Shaping a nanobody against dipeptidase E

A lysine stands out at this site on peptidase S51 dipeptidase E from Erysipelotrichales, placing a positive charge between an acidic loop residue and a hydrophobic stretch of strand. Every structure and outcome here is predicted, and none comes from measurement.

Target sequence: MNILLSSYDFHEEWAQDIIRPLLHQDMKVVVIPFSFDEKEVKTVDDYDQHYGVHGQHIPYILRPFHYYGIDDIEFVDYFRDDKETVQKKVMSADILFFTGGLPDQYFERLKQFELIPLIQKSSALIIGASAGAMIQFDHYHITPDDDYPEYHYQKGLGLVSGFEIEVHYCHSPVQDMGIQRVIEEKGLPTYTVANDGGILCYQDKLIPFGNAYLVNNSEDKEIFF

Starting nanobody: QVQLVESGGGVVQTGDSLMLSCTVSGHTFSSLDLGWFRQTPRKQREFVAAILSDEILRIYGNSVKGRFTVSRDNAKNMVYLRMNSLKPEDTAVYFCAVLLSTFGVISLPEDYNYWGQGTQVTVSS

A model of the two together, with the target as the first chain:
Amino acid sequence: MNILLSSYDFHEEWAQDIIRPLLHQDMKVVVIPFSFDEKEVKTVDDYDQHYGVHGQHIPYILRPFHYYGIDDIEFVDYFRDDKETVQKKVMSADILFFTGGLPDQYFERLKQFELIPLIQKSSALIIGASAGAMIQFDHYHITPDDDYPEYHYQKGLGLVSGFEIEVHYCHSPVQDMGIQRVIEEKGLPTYTVANDGGILCYQDKLIPFGNAYLVNNSEDKEIFF
Amino acid sequence: QVQLVESGGGVVQTGDSLMLSCTVSGHTFSSLDLGWFRQTPRKQREFVAAILSDEILRIYGNSVKGRFTVSRDNAKNMVYLRMNSLKPEDTAVYFCAVLLSTFGVISLPEDYNYWGQGTQVTVSS
Repeated sequence: MNILLSSYDFHEEWAQDIIRPLLHQDMKVVVIPFSFDEKEVKTVDDYDQHYGVHGQHIPYILRPFHYYGIDDIEFVDYFRDDKETVQKKVMSADILFFTGGLPDQYFERLKQFELIPLIQKSSALIIGASAGAMIQFDHYHITPDDDYPEYHYQKGLGLVSGFEIEVHYCHSPVQDMGIQRVIEEKGLPTYTVANDGGILCYQDKLIPFGNAYLVNNSEDKEIFF
Repeated sequence: QVQLVESGGGVVQTGDSLMLSCTVSGHTFSSLDLGWFRQTPRKQREFVAAILSDEILRIYGNSVKGRFTVSRDNAKNMVYLRMNSLKPEDTAVYFCAVLLSTFGVISLPEDYNYWGQGTQVTVSS
């Protein structure tokens, strides 16, 4: 089971009907917060400002799980946990949570700890937002933004395939051009996923929820670059 | 060959309730994922509701959420759509359908493999 989000707010009304039946209060969550930008996080002190006990992202990660009554939430620590400890934490999860940030750096850090085969074989529910959603694919497109100035494709974990997503969709021209390009180049179904939207991959079915839509695009191909 | 037959359509008043039924044959019913769609003239089929074979997930279109309920009876090979608080904009032909495709999209009519002939629901103001 895979949940593809743009934001951490899957406790809100737009997500509750899909998410609530999947979560139980006795589940163990393991957060893998390896999505951080190497330009911003160089030391363990930098890391702690993001993902330490009082890190800036922690309340936003915990809030949706606490809303569903889940209190058993453990974080993998990139700087302090050795490979064996990281792997044991990941293998203990009922839920693996993938954070937002930079998806290519995320993937390389997952490789560094030899987590990719463990994640691919895991029976855990996998929930990811932004970069954490994108890396779940076998391959995914990157629409240009401040972090990635050029359109390109990246390799992911290979947990889902056969479609593309545009995360943080807000109807921008850059996003619309990126969507049209991936449809033209790959010919795959492509979904917009706004901050209040998601896609559940369940029993080999796709269930868009909230503000997540298949692009109805054959008629919208006006201009290509 | 899967066969689907809808029933229970008719003319009702605004605020009324109505229950549609769909009988499914020609496949193991308990293994099927089932959807309800509706169509007005000149419009594409709109997703209404779906129920998966394990009955854990029931999915609703935004326009019917909180008013409609999908259910199934595996002993009778039937899927149901209970429609409450009906509005004139709910007037349509309602179809039941079966989704067999691997990676099929629950809300996408093009991914559904078998369709009923439909039943008319008309809601008077």

Numbering is sequential along each chain, with no antibody scheme applied. That lysine, target K205, forms a salt bridge with D33 in the binder's CDR1. CDR2 gathers around target Y202, while the CDR3 backbone hydrogen-bonds to target D204 and L206. Each variant is compared with the parent sequence, meaning the best design so far.

Q: S53 in CDR2 only grazes target Q203. Is the S53R variant predicted to bind more strongly?

A: No, it appears comparable, and the parent sequence stays. The arginine hydrogen-bonds to target Q203 and forms a salt bridge with D204. Its closeness to the positive K205, and a lost contact between binder V105 and target L206, may cancel those gains.

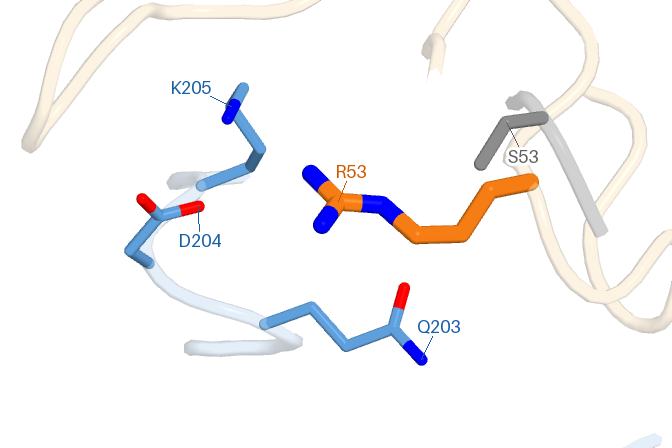
S53R beside target Q203, D204 and K205, with the old side chain gray, the new one orange and target residues blue. Dashes in these pictures mark polar contacts in a single prediction; the text follows the consensus of the predictions, so the two can differ.

Q: L57 in CDR2 rests against target P21, L22 and Y202. I106 in CDR3 contacts target K205 and I207 and bonds to the L206 backbone. How do L57Q and I106Y alter recognition?

A: Predicted recognition worsens greatly, and both are dropped. No reliable binding arrangement emerges. A polar amide may suit the hydrophobic patch poorly, or tyrosine may crowd the strand.

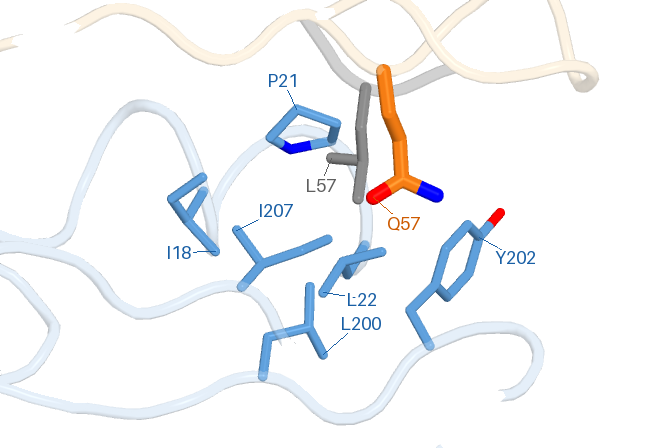
L57Q, overlaid on the parent's pose, near target P21, L22 and Y202.

Q: L57F changes the same leucine, and S101D replaces a CDR3 serine that skims target D204 and K205. What is their effect on binding?

A: Unfavourable: predicted binding suffers, and neither is kept. The binder's placement is uncertain. The ring may be too bulky, or target D204 may repel the new aspartate.

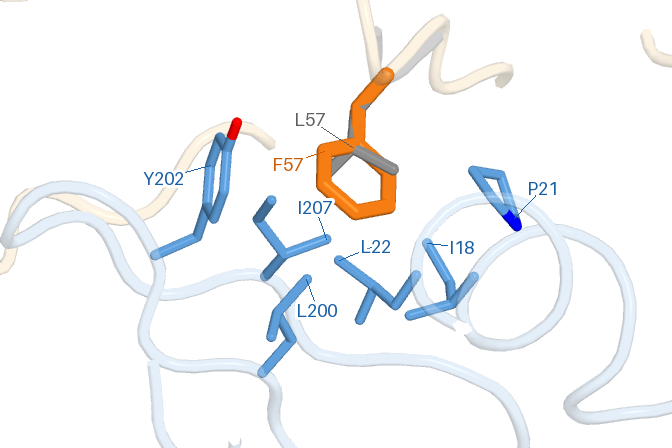
L57F near target P21, L22, Y202 and I207.

Q: In CDR3, F103 lies against target D204 and bonds to its backbone, while P109 has no lasting target contact. Is the F103L, P109A variant predicted to bind more strongly?

A: Yes, it appears to bind much more strongly and becomes the parent sequence. L103 keeps the backbone bond and settles against target G162, F163 and L206, suggesting that leucine fits where the ring does not. A109 still makes no stable contact, but it could contribute by changing the loop's shape.

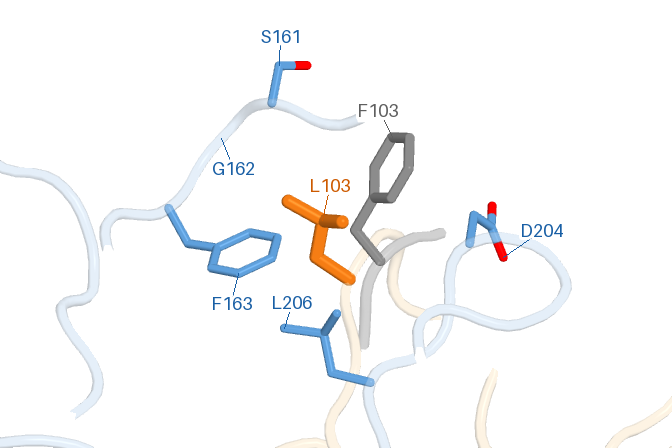
F103L among target G162, F163, D204 and L206.

Q: Binder L57 meets the patch around target Y202, while L99, T102 and I106 in CDR3 line the stretch from target D204 to I207. How do L57N, L99F, T102V and I106L alter recognition?

A: Modelled recognition worsens sharply, so the parent sequence stands. There is no dependable complex to inspect. Losing hydrophobic contact at position 57 is plausible, but any of the mutations could be responsible.

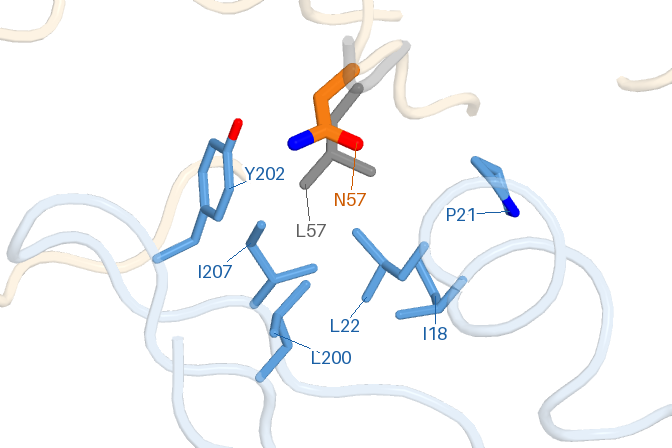
L57N, overlaid on the parent's pose, near target P21, L22 and Y202.

Q: In CDR3, L99 contacts target K205, S101 and T102 lie by D204, and L103 meets G162, F163 and L206. What is the effect of L99W, S101D, T102R and L103Y?

A: Strongly unfavourable in the prediction, and all are discarded. The binder cannot be placed with confidence. Several larger side chains together may keep CDR3 from lying close to the target backbone.

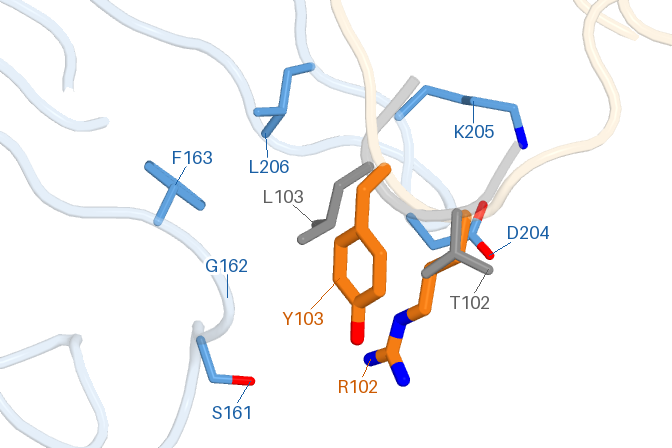
L103Y and T102R, overlaid on the parent's pose, near target G162, F163, D204 and L206.

Q: L52 in CDR2 leans on target Y202, and S101 lies at the fringe of target D204 and K205. Is the L52M, S101K variant predicted to bind more strongly?

A: Yes, it appears to, and both mutations carry forward. M52 keeps Y202 and also reaches target K205, perhaps because methionine is longer and more flexible. K101 remains peripheral, though its charge may complement D204 from a distance. Their contributions cannot be separated.

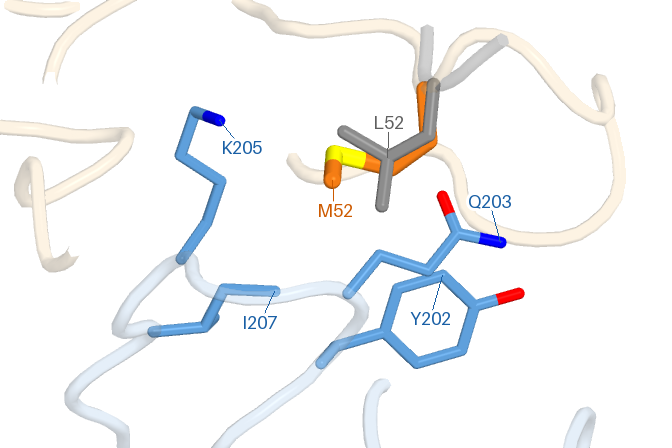
L52M beside target Y202 and K205.

Q: Binder K101 only brushes target D204 and K205. How does K101R alter recognition?

A: Predicted recognition is essentially unchanged, and lysine stays. Arginine makes just as little contact, so the shape of the positive side chain seems to matter little here.

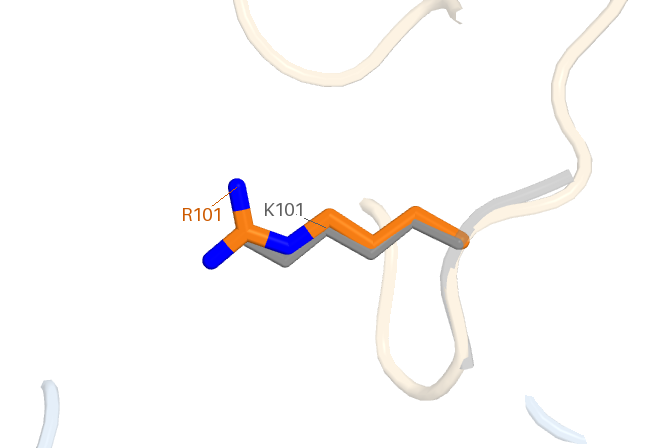
K101R, with no target residue close enough to be drawn.

Q: I106 in CDR3 now rests on target I207 and bonds to the L206 backbone. What is the effect of I106V?

A: Favourable: predicted binding improves, and V106 joins the parent sequence. The contacts are the same, so they do not explain the gain. Valine keeps the beta branching that suits a strand, and its smaller size may ease the fit.

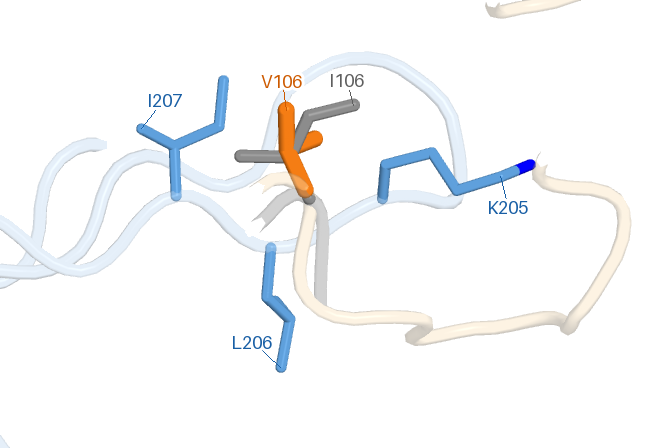
I106V beside target K205, L206 and I207.

Q: I56 in CDR2 has only glancing contact with target Y202, as T102 in CDR3 now does with target D204. Is the I56D, T102I variant predicted to bind more strongly?

A: No, it appears to bind far more weakly and is set aside. D56 just reaches target P21, I102 stays marginal, and binder L57 loses a contact it has with target I207 in the parent sequence. The new charge may unsettle CDR2, but these small changes hardly explain so large a loss.

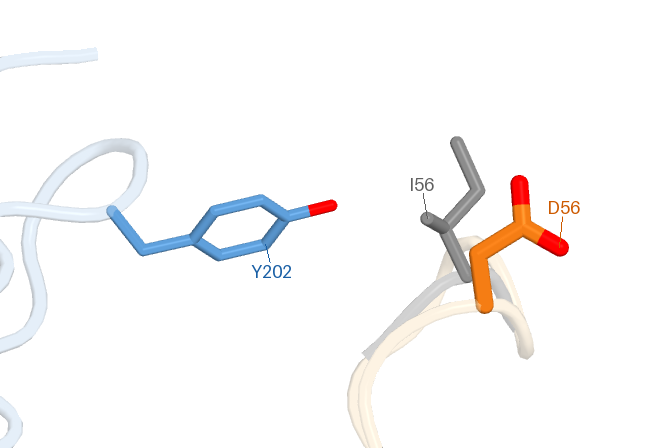
I56D near target Y202.

Q: In CDR3, L99 lies along target K205, and L100 scarcely reaches D204 and K205. How do L99Y and L100W alter recognition?

A: Recognition is predicted to worsen greatly, and neither is retained. No trustworthy pose results. Every variant with an aromatic residue at 99 fares badly, which suggests limited room, although each carries other mutations too.

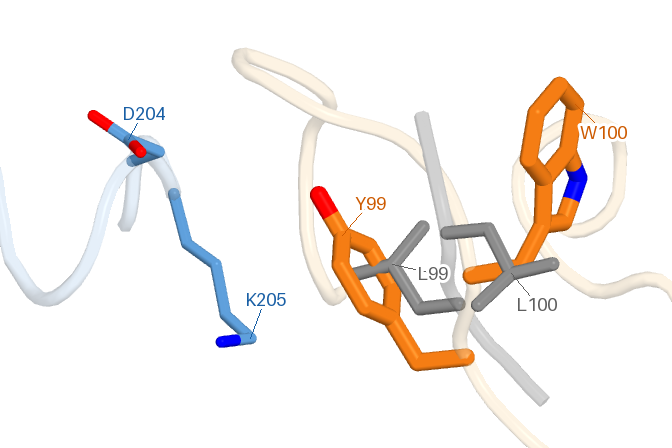
L99Y and L100W near target D204 and K205.

Q: Binder L103 nestles against target G162 and L206 and bonds to the D204 backbone, while G104 bonds to the L206 backbone. What is the effect of L103G and G104L?

A: Very unfavourable: expected binding suffers heavily, and the parent sequence remains. The new contacts cannot be read reliably. The swap probably removes useful packing at 103 and adds bulk where the backbone needs a close approach.

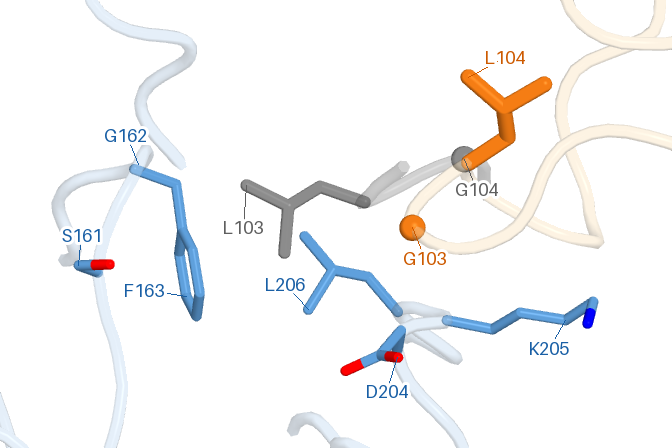
L103G and G104L near target G162, D204 and L206.

Q: D33 in CDR1 forms a salt bridge with target K205 but also sits near the negative D204. Is the D33S variant predicted to bind more strongly?

A: No, it appears to bind more weakly, so aspartate stays. Serine hardly contacts target Q203 and K205, although binder S53 gains a hydrogen bond to Q203. The salt bridge seems worth more than that bond and any relief from repulsion.

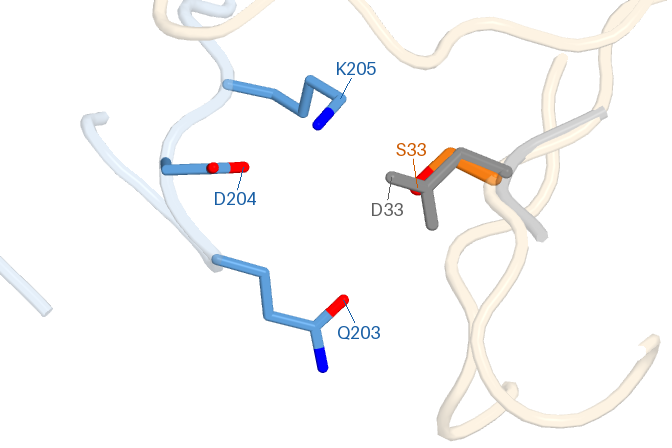
D33S near target Q203, D204 and K205.

Q: S53 in CDR2 grazes target Q203. In CDR3, V105 contacts target Y191 and P208, S107 has no regular partner, and L108 skims target L214. How do S53R, V105T, S107N and L108I alter recognition?

A: Predicted recognition improves, and all are kept. T105 hydrogen-bonds to target Y191 while touching L206 and P208, N107 meets P208, and I108 rests on L214. R53 lies against Q203, near the like charge of K205. Binder L57 trades target I207 for P21, and framework K65 loses packing against target D17 but keeps their salt bridge. Since S53R alone is neutral in an earlier parent sequence, the CDR3 mutations are the likelier source of the gain, though none is isolated.

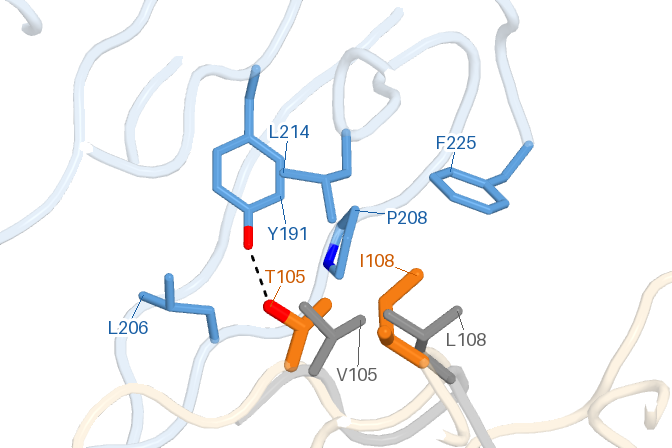
V105T and L108I among target Y191, L206, P208 and L214.

This variant is the best design overall and is predicted to bind far better than the starting nanobody. It carries L52M, S53R, S101K, F103L, V105T, I106V, S107N, L108I and P109A.

Final sequence: QVQLVESGGGVVQTGDSLMLSCTVSGHTFSSLDLGWFRQTPRKQREFVAAIMRDEILRIYGNSVKGRFTVSRDNAKNMVYLRMNSLKPEDTAVYFCAVLLKTLGTVNIAEDYNYWGQGTQVTVSS

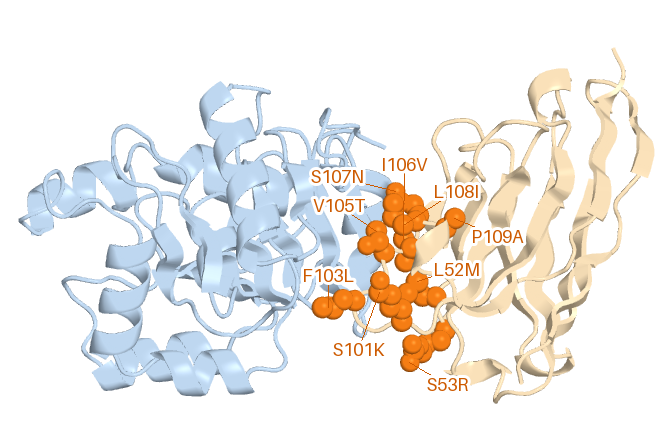
The final complex, with the target pale blue, the binder pale orange and side chains that differ from the start as orange spheres.

The predictions favour a binder whose backbone at 103, 104 and 106 pairs with target D204 and L206, using modest side chains: leucine at 103, glycine at 104 and valine at 106. Binder T105, N107 and I108, favoured as a group, extend the interface over target Y191, P208 and L214. Target K205 is best met by a negative charge at binder position 33, with M52 and L99 alongside. Around target Y202, the favoured design keeps D54 for hydrogen bonding and the aliphatic L57, with I59 covering nearby target I207.

The predictions argue against removing the charge at 33. Less certainly, because the mutations come in groups, they also disfavour replacing L57, putting acidic residues at 56 or 101, adding bulk at 104, and placing aromatic rings at 99, 100, 103 or 106.